Mutating a minibinder against the copper chaperone PCu(A)C

The binder covers a stretch of beta strands and neighbouring loops on PCu(A)C, a copper chaperone from Sphingomonadaceae. This surface mixes methionines, histidines and aromatic rings with charged side chains, and the 88-residue helical binder meets it mainly through its third and fourth helices.

Target sequence: MGVAAMALASCSPPKELSVDGAWVRLGAVTGRPAAAYFTVHGGPTPATLISATTDVAIRSEMHETMDKGGMSTMTPLAKVEIPANTDVAFAPGGRHVMLFDMNSGIKPADRVTLTFAFADGTRIINNATVVAAGTPVGK

Starting binder sequence: DIERRYFEGYKKLSEEEKVELYEEAKKLEGPEISGEEILYIFELFERYAESKDEGERRRLIEEFKKIYRPLEKLEKGKEMKKILEKYL

This is the structural model for those sequences.
């Protein structure tokens, strides 16, 4: 069972629930919120992401951009479902995490820690690269 | 409070006017204000319009001030002010 699971290494093992590609875009001025982006890779069973937080911001909220009647609006998400074996992106124009009241000492090129909490009690920790306000999408 | 005036004005807009306001504000996206911040401002306006709770309305105004007041000193913030004053 436990160590015997190493037999999975002879074939690429099923992807475990994981997070990568994390980055944070700062607000241009102190006091304005930053935005965090990342990709959640679903493991062998469905998961539910309930928060993404960092110790360098006082508060965070997950949000999704939605098109309503010809305008895009941002709607808070209490949770995000992660289907098994499915990537769920938090990318500009879609889902993202607003980070409020970021520590003013955080600068572009710094790395900050994001903590991803799931409904089953799983926590995943990942470092995010900080980029300047106005940095183009996907960079 | 002057920021409350913007919220009350937004509540009175038609859906067409809300779209026009949004489209003008969206053009300001760039290094001085992100698309996420613009969308969040509009979320605050919408939540205020839907809320019946004065405590929540005050919290929404305070959230807006945290974004808007630092923005007022920037070129795009001055443009945002002109846009808000036009509709609200």
């Amino acid at each position: 069972m436990g160590v015997a699971a190493m037999a999975l290494a002879s074939c690429s093992p099923p992807k475990e629930l994981s997070v990568d590609g994390a980055w944070v875009r700062l607000g241009a001025v102190t006091g304005r919120p930053a935005a965090a982006y990342f990709t959640v890779h679903g493991g062998p069973t469905p998961a539910t992401l309930i928060s993404a937080t960092t110790d360098v911001a006082i508060r965070s909220e997950m949000h999704e951009t939605m098109d309503k009647g010809g305008m895009s609006t941002m709607t808070p998400l209490a949770k995000v479902e992660i289907p098994a074996n499915t990537d769920v992106a938090f990318a500009p124009g879609g889902r993202h995490v607003m980070l409020f009241d970021m520590n003013s000492g955080i600068k572009p090129a710094d790395r900050v820690t994001l903590t991803f909490a799931f409904a089953d009690g799983t926590r995943i920790i990942n470092n995010a690269t900080v980029v300047a306000a106005g940095t183009p999408v996907g960079k | 409070d002057i920021e409350r005036r913007y919220f009350e004005g937004y509540k009175k807009l038609s859906e067409e006017e809300k779209v026009e306001l949004y489209e003008e504000a969206k053009k300001l996206e760039g290094p001085e204000i992100s698309g996420e911040e613009i969308l969040y401002i509009f979320e605050l306006f919408e939540r205020y319009a839907e809320s019946k709770d004065e405590g929540e309305r005050r919290r929404l105004i305070e959230e807006f001030k945290k974004i808007y007041r630092p923005l007022e000193k920037l070129e795009k913030g001055k443009e945002m002010k002109k846009i808000l004053e036009k509709y609200l």

All structures and binding outcomes here are computed predictions, and none comes from an assay. Every mutation is in the binder. Each mutant is made from and compared with the parent sequence, meaning the best design so far, and its mutations are carried forward only if it becomes the new parent.

Problem 1. Leucine 71, in the fourth helix, rests against target Arg32. What follows from changing leucine 71 to valine?

Solution. Predicted binding is weaker. The mutant cannot be placed reliably on the target, so it is only an inference that the shorter valine fails to reach Arg32.

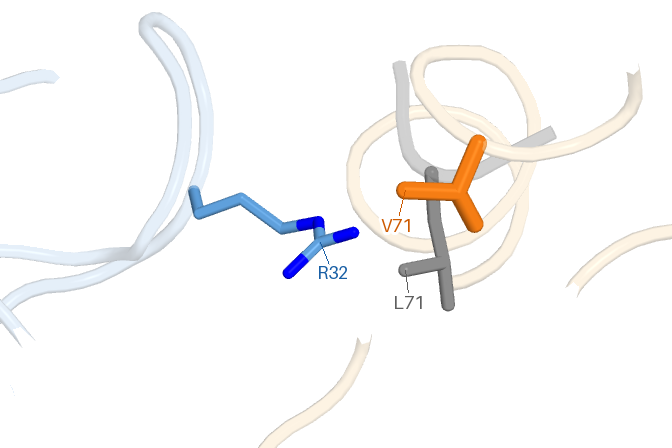
Leucine 71 to valine beside target Arg32, with the old side chain in gray, the new one in orange and the target in blue. Throughout, dashed lines are the polar contacts of just the one model drawn; only those that persist from model to model count as bonds in the text.

Problem 2. Glutamate 32, in a loop, makes a backbone hydrogen bond to target Arg32. What does glutamate 32 to isoleucine do?

Solution. Predicted binding is about the same. The hydrogen bond persists, probably because a bond made by the backbone depends little on the side chain.

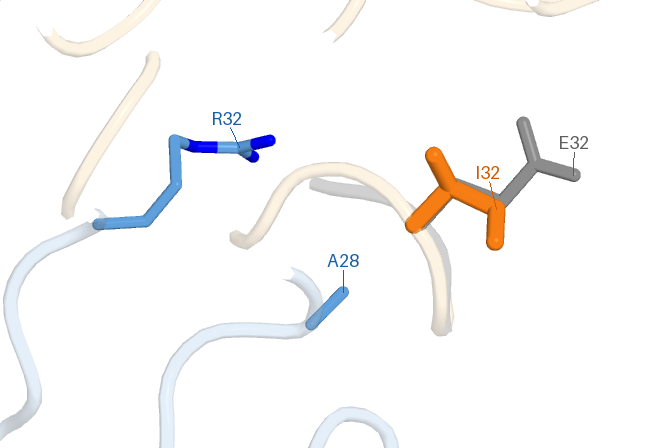
Glutamate 32 to isoleucine, with target Ala28 and Arg32.

Problem 3. Glutamate 43, in the third helix, hydrogen bonds to target His63 and lies against Met74 and Pro76. How does glutamate 43 to methionine fare?

Solution. Predicted binding is much stronger, and this mutant becomes the parent sequence. Methionine gives up the hydrogen bond and nestles against all three target residues. Burying a charge is costly, so a flexible, nonpolar side chain likely suits this patch better. Elsewhere, binder Pro70 leaves target Val29, and binder Lys66 nears the similarly charged target Arg59.

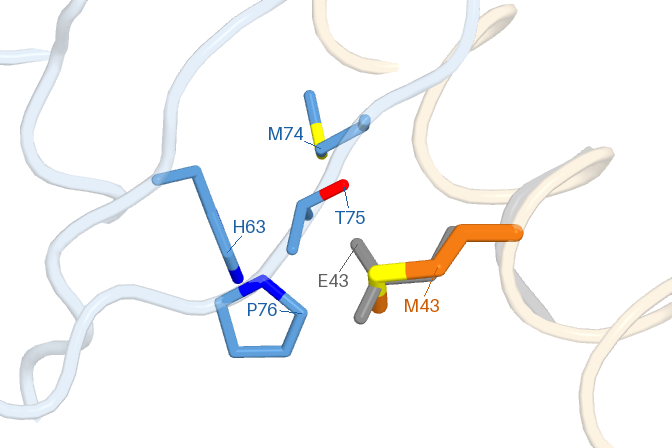
Glutamate 43 to methionine, with target His63, Met74, Thr75 and Pro76.

Problem 4. Glutamate 37, in the third helix, forms a salt bridge with target Arg32 and touches Pro33. What is the effect of glutamate 37 to arginine?

Solution. Predicted binding becomes much weaker. No dependable complex emerges, but the likely cause is the lost salt bridge, perhaps compounded by repulsion between the two arginines.

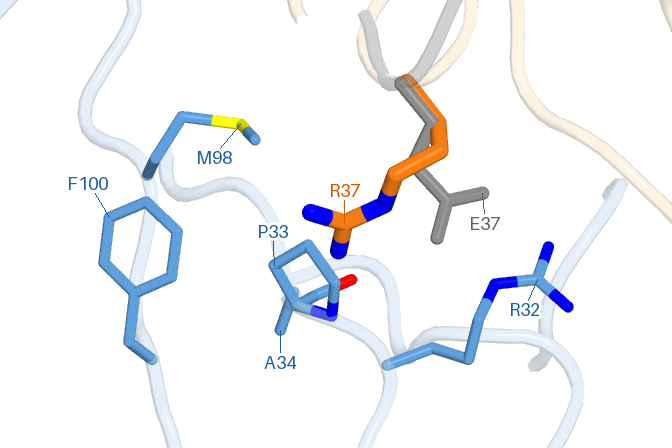
Glutamate 37 to arginine, laid onto the parent's pose, with target Arg32, Pro33, Ala34, Met98 and Phe100.

Problem 5. Valine 19, in the second helix, grazes target Gly69, Gly70 and Met71. What comes of valine 19 to arginine?

Solution. Predicted binding hardly changes. Arginine adds a hydrogen bond to the backbone of target Gly69, but at the rim of the interface such a bond may merely replace one with water.

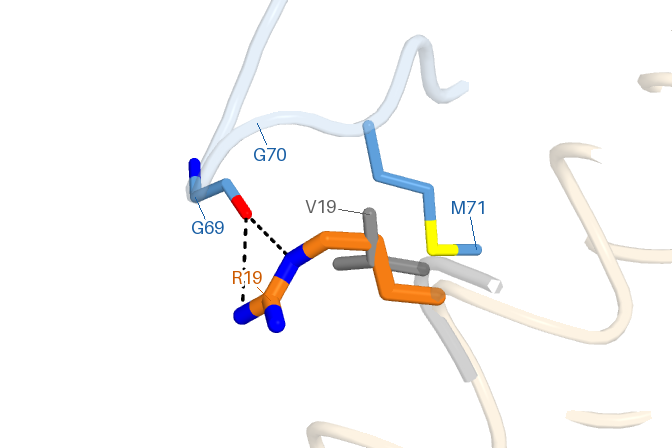
Valine 19 to arginine, with target Gly69, Gly70 and Met71.

Problem 6. A mutant combines lysine 18 to asparagine, glutamate 36 to glutamine and arginine 47 to alanine. Lys18 and Arg47 only brush target Met71 and Pro76, respectively. Glu36, in the third helix, forms a salt bridge with target Arg25, hydrogen bonds to Tyr37 and touches His96. What happens?

Solution. Predicted binding is much weaker, and the binder's placement is uncertain. Neutralizing Glu36 is the likeliest cause, since glutamine cannot form a salt bridge, although the three mutations are not tested separately.

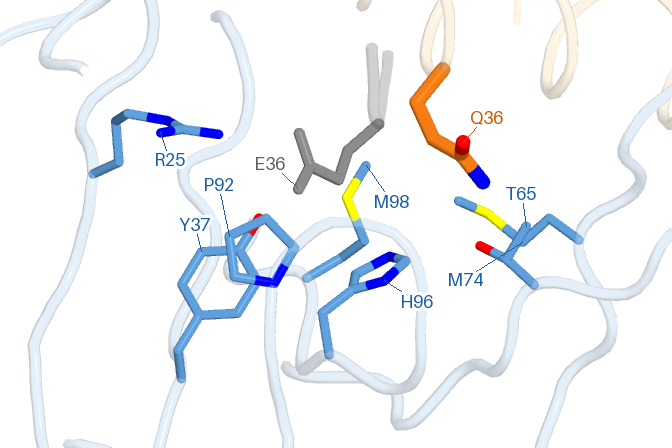
Glutamate 36 to glutamine, laid onto the parent's pose, with target residues including Arg25, Tyr37 and His96.

Problem 7. Tyrosine 6, in the first helix, has no lasting contact with the target. What does tyrosine 6 to phenylalanine do?

Solution. Predicted binding stays level. Phenylalanine also sits away from the target, so the missing hydroxyl presumably costs the interface nothing.

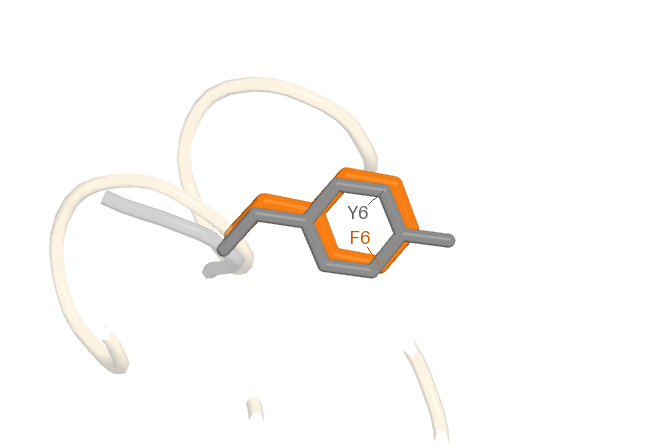
Tyrosine 6 to phenylalanine, with no target residue near enough to draw.

Problem 8. Tyrosine 22, in the second helix, lies on target Met71 and Ser72 and hydrogen bonds to the serine. How does tyrosine 22 to arginine fare?

Solution. There is little change in predicted binding. Arginine still leans on Met71 and bonds to the Ser72 backbone, so its long stem and polar tip seem to cover both of tyrosine's roles.

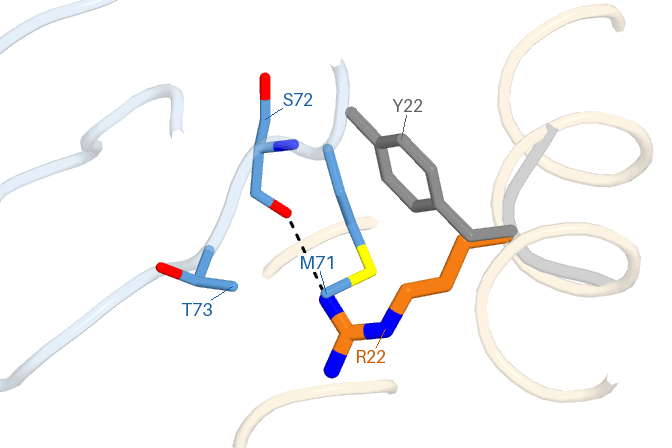
Tyrosine 22 to arginine, with target Met71, Ser72 and Thr73.

Problem 9. A mutant carries glutamate 23 to lysine, arginine 57 to glutamine and proline 70 to leucine. Glu23 skims target Gly70, Arg57 lies off the interface, and Pro70, in the fourth helix, touches target Arg32. What is the result?

Solution. Predicted binding is stronger, and all three mutations enter the parent sequence. Leu70 contacts target Gly31 as well as Arg32, while the other two positions gain nothing. Leucine may fit this target loop better and steady its own helix, but the gain cannot be assigned to one mutation.

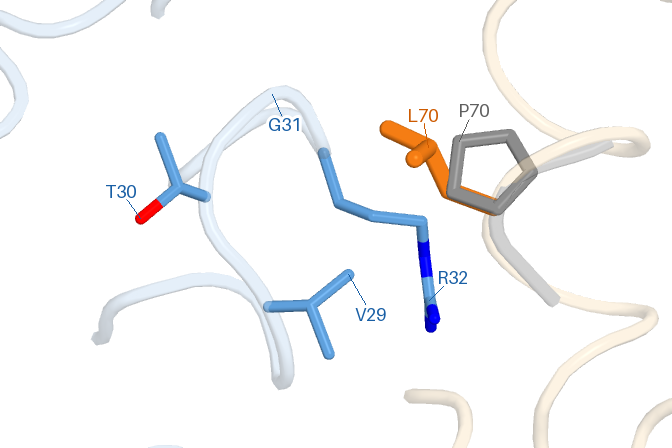
Proline 70 to leucine, with target Val29, Thr30, Gly31 and Arg32.

Problem 10. Glycine 35, in the third helix, makes no consistent target contact. What follows from glycine 35 to lysine?

Solution. The mutant shows stronger predicted binding and becomes the parent sequence. Lysine itself only grazes target Ser72, but binder Met43, Lys73 and Leu74 now reach target Thr75, Val29 and Ala28, respectively, while binder Val19 leaves target Gly70. The benefit may be indirect, as replacing a flexible glycine often firms up a helix.

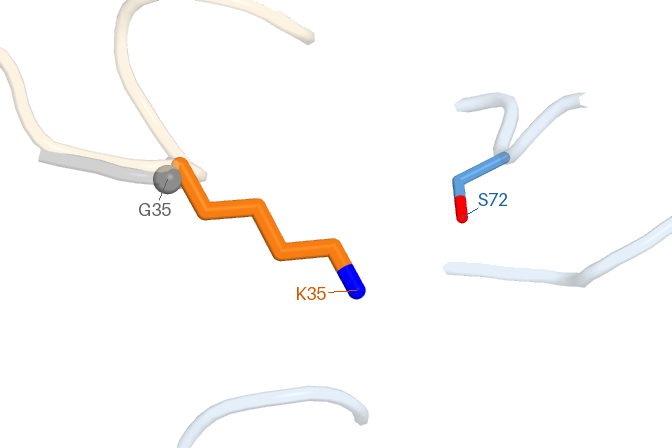
Glycine 35 to lysine, with target Ser72.

Problem 11. A mutant combines valine 19 to methionine, glutamate 36 to arginine and glutamate 63 to aspartate. Val19 touches target Met71, Glu36 engages target Arg25, Tyr37 and His96, and Glu63, in the fourth helix, pairs with target Arg59. How does it fare?

Solution. Predicted binding is far weaker. Met19 keeps its contact, and Asp63 keeps its salt bridge but sits near the negative target Glu61. Arg36 finds new packing, yet loses the Tyr37 hydrogen bond and puts a positive charge beside target Arg25. That reversal is the leading suspect, though Asp63 may contribute.

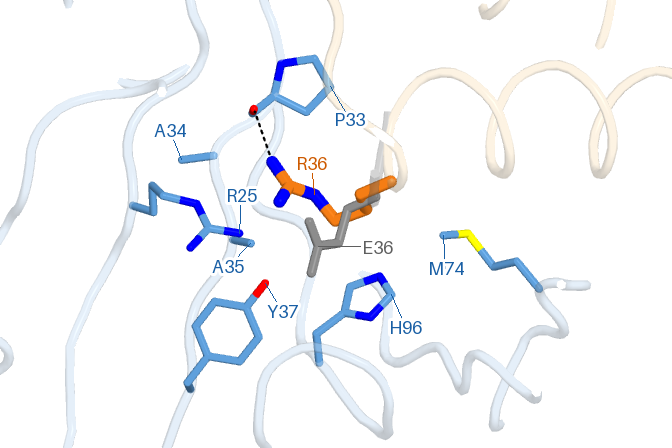
Glutamate 36 to arginine, with target residues including Arg25, Pro33, Tyr37 and His96.

Problem 12. Isoleucine 61, in the fourth helix, has no regular partner on the target. What does isoleucine 61 to valine do?

Solution. Predicted binding is essentially unchanged. Valine stays off the interface too, and the binder apparently tolerates the smaller side chain.

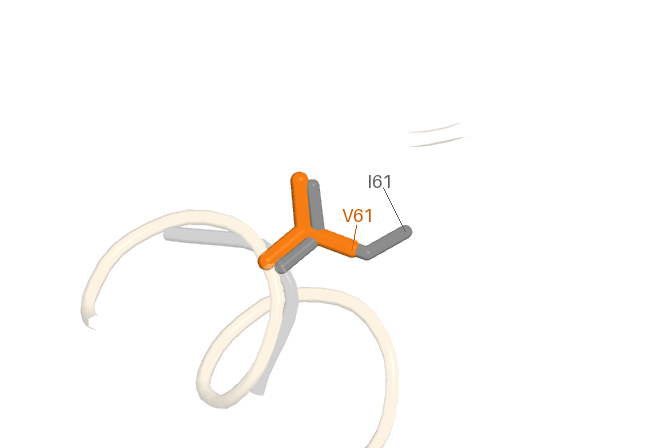
Isoleucine 61 to valine, with no target residue close enough to show.

Problem 13. Glutamate 37 lies against target Arg32 and Pro33, pairing with the arginine's charge. What comes of glutamate 37 to isoleucine?

Solution. Much weaker binding is predicted. Isoleucine keeps Pro33 but loses Arg32, and binder contacts with target Thr75 and Val29 also disappear. Since both a neutral and a positive replacement do poorly, the negative charge itself probably matters.

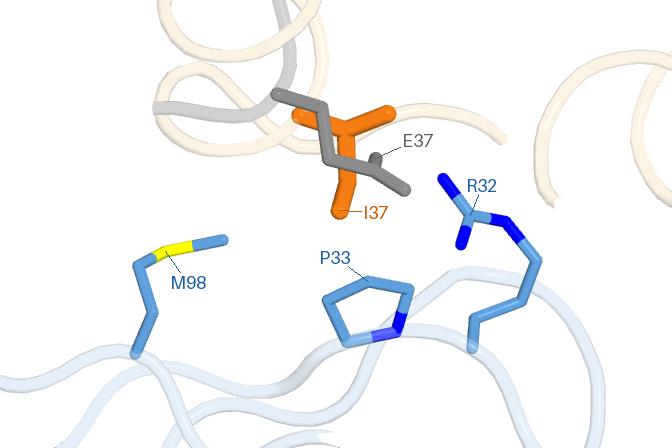
Glutamate 37 to isoleucine, with target Arg32, Pro33 and Met98.

Problem 14. A mutant carries lysine 27 to arginine, glutamate 36 to aspartate and leucine 39 to alanine. Lys27 is off the interface, Glu36 meets target Arg25, Tyr37 and His96, and Leu39, one helical turn along, covers target Thr65, Ser72 and Met74. What happens?

Solution. Predicted binding is much weaker, with no trustworthy arrangement of the complex. Aspartate keeps the charge but may fall short of its partners, and alanine removes most of leucine's packing surface. Either or both could be responsible.

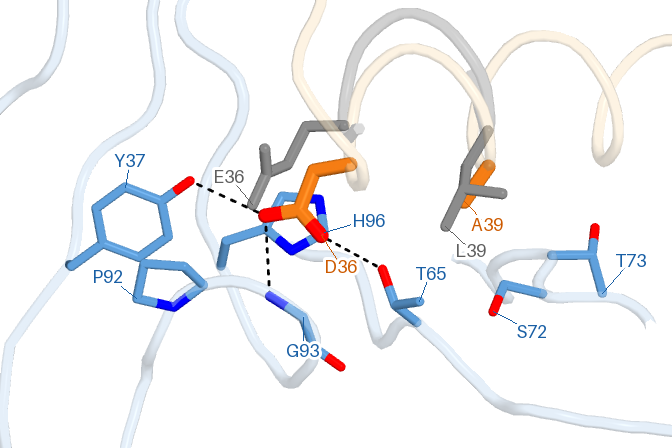
Glutamate 36 to aspartate and leucine 39 to alanine, with target residues including Tyr37, Thr65, Ser72 and His96.

Problem 15. Valine 19 rests on target Met71. What is the effect of valine 19 to isoleucine?

Solution. Predicted binding holds steady. Isoleucine makes the same contact, which, together with the earlier arginine result, suggests a tolerant position.

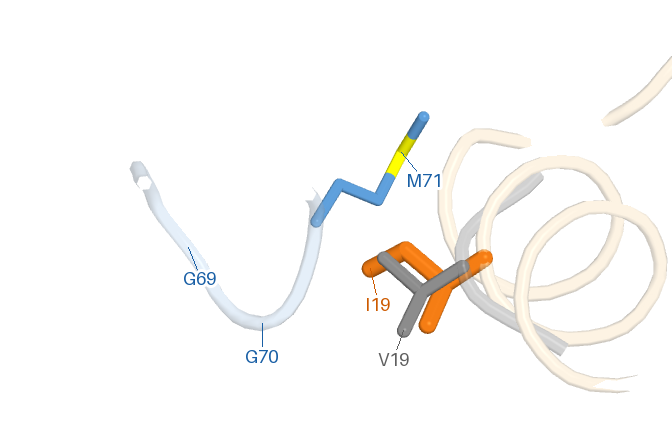
Valine 19 to isoleucine, with target Gly69, Gly70 and Met71.

Problem 16. A mutant combines isoleucine 33 to valine, lysine 35 to arginine and tyrosine 40 to lysine. Ile33 and Lys35 lightly touch target Arg32 and Ser72, respectively. Tyr40, in the third helix, lies across target His63, Met74, Met98 and Phe100. What is the result?

Solution. Predicted binding is weaker. Val33 and Arg35 remain marginal contacts, while Lys40 loses target His63, keeps the other three partners and gains a salt bridge with target Glu61. That bridge may not repay the loss of a broad ring on a nonpolar patch, although the other mutations could share the blame.

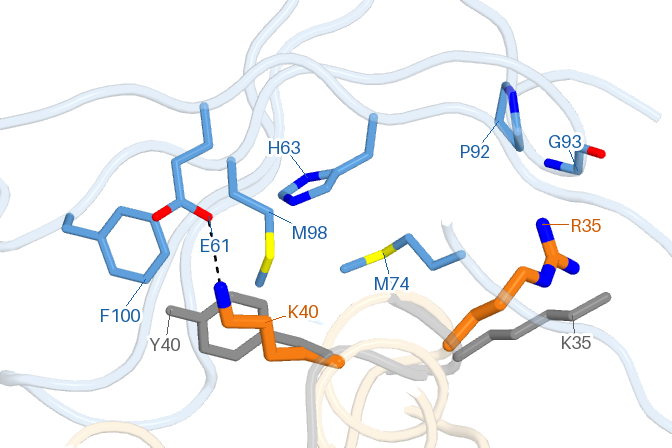
Tyrosine 40 to lysine and lysine 35 to arginine, with target Glu61, His63, Met74, Pro92, Gly93, Met98 and Phe100.

Problem 17. Methionine 43 sits against target His63, Met74, Thr75 and Pro76. How does methionine 43 to arginine fare?

Solution. The prediction is for much weaker binding. Arginine retains all these partners except Thr75, and binder contacts with target Pro33 and Ala28 slip. Methionine far outdoes both glutamate and arginine here, suggesting that the patch disfavors charge of either sign.

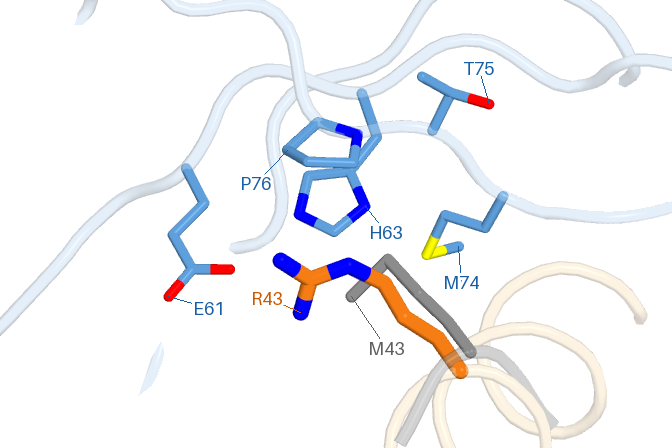
Methionine 43 to arginine, with target Glu61, His63, Met74, Thr75 and Pro76.

Problem 18. Glutamate 36 bridges to target Arg25, hydrogen bonds to Tyr37 and touches His96. What does glutamate 36 to lysine do on its own?

Solution. Predicted binding is far weaker, and the binder has no well-defined position on the target. A change here is thus sufficient by itself, plausibly because attraction to Arg25 turns into repulsion.

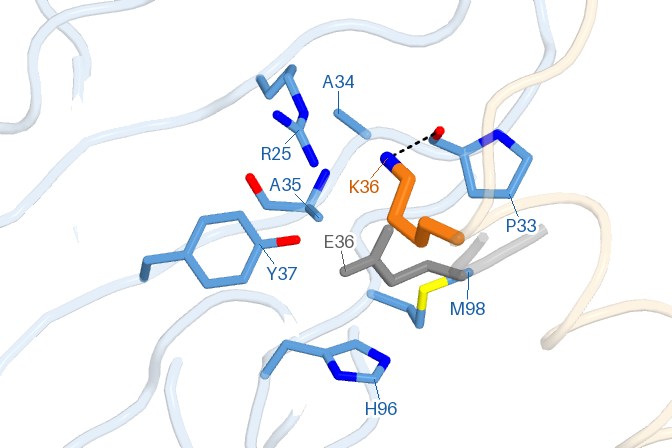
Glutamate 36 to lysine, with target residues including Arg25, Tyr37, His96 and Met98.

Problem 19. Starting from those same contacts with target Arg25, Tyr37 and His96, what follows from glutamate 36 to glycine?

Solution. Predicted binding is again much weaker. Glycine loses all three partners and only skims target Met74. It adds no repelling charge, so losing glutamate's interactions seems to be enough, though glycine may also loosen the helix.

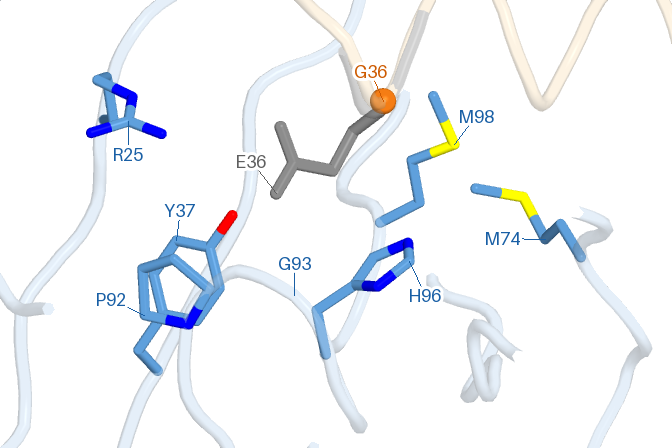
Glutamate 36 to glycine, with target residues including Arg25, Tyr37, Met74 and His96.

The best design overall is the mutant from Problem 10, whose predicted binding is much stronger than that of the starting binder and whose interface is modelled with confidence. It carries glutamate 23 to lysine, glycine 35 to lysine, glutamate 43 to methionine, arginine 57 to glutamine and proline 70 to leucine.

Final binder sequence: DIERRYFEGYKKLSEEEKVELYKEAKKLEGPEISKEEILYIFMLFERYAESKDEGEQRRLIEEFKKIYRLLEKLEKGKEMKKILEKYL

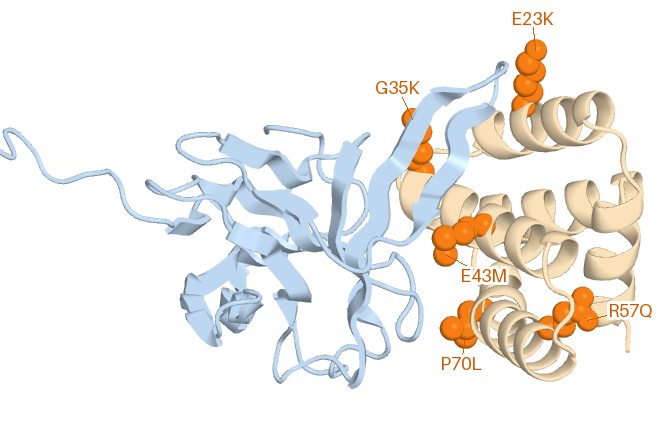
The whole final complex, with the target in pale blue, the binder in pale orange and the side chains that differ from the start as orange spheres.

The predictions favor a binder whose third helix offers two negative charges followed by an uncharged packing face. Glutamate at position 36 serves target Arg25 and Tyr37, and glutamate at 37 pairs with target Arg32. Methionine at 43 suits the patch formed by target His63, Met74, Thr75 and Pro76. Leucine at 39 and tyrosine at 40 complete the cover around target Met74, although the evidence for them comes from combined mutations.

Around this core, the predictions favor lysine over glycine at binder position 35, leucine over valine at 71, and possibly leucine at 70 against the target loop bearing Arg32. Binder positions 6, 19, 22, 32 and 61 tolerate the single mutations tried, without clear gain. The changes to avoid are removing or reversing the charge at 36 or 37, placing a charge at 43, and probably trading the large packing side chains at 39 and 40 for small or charged ones.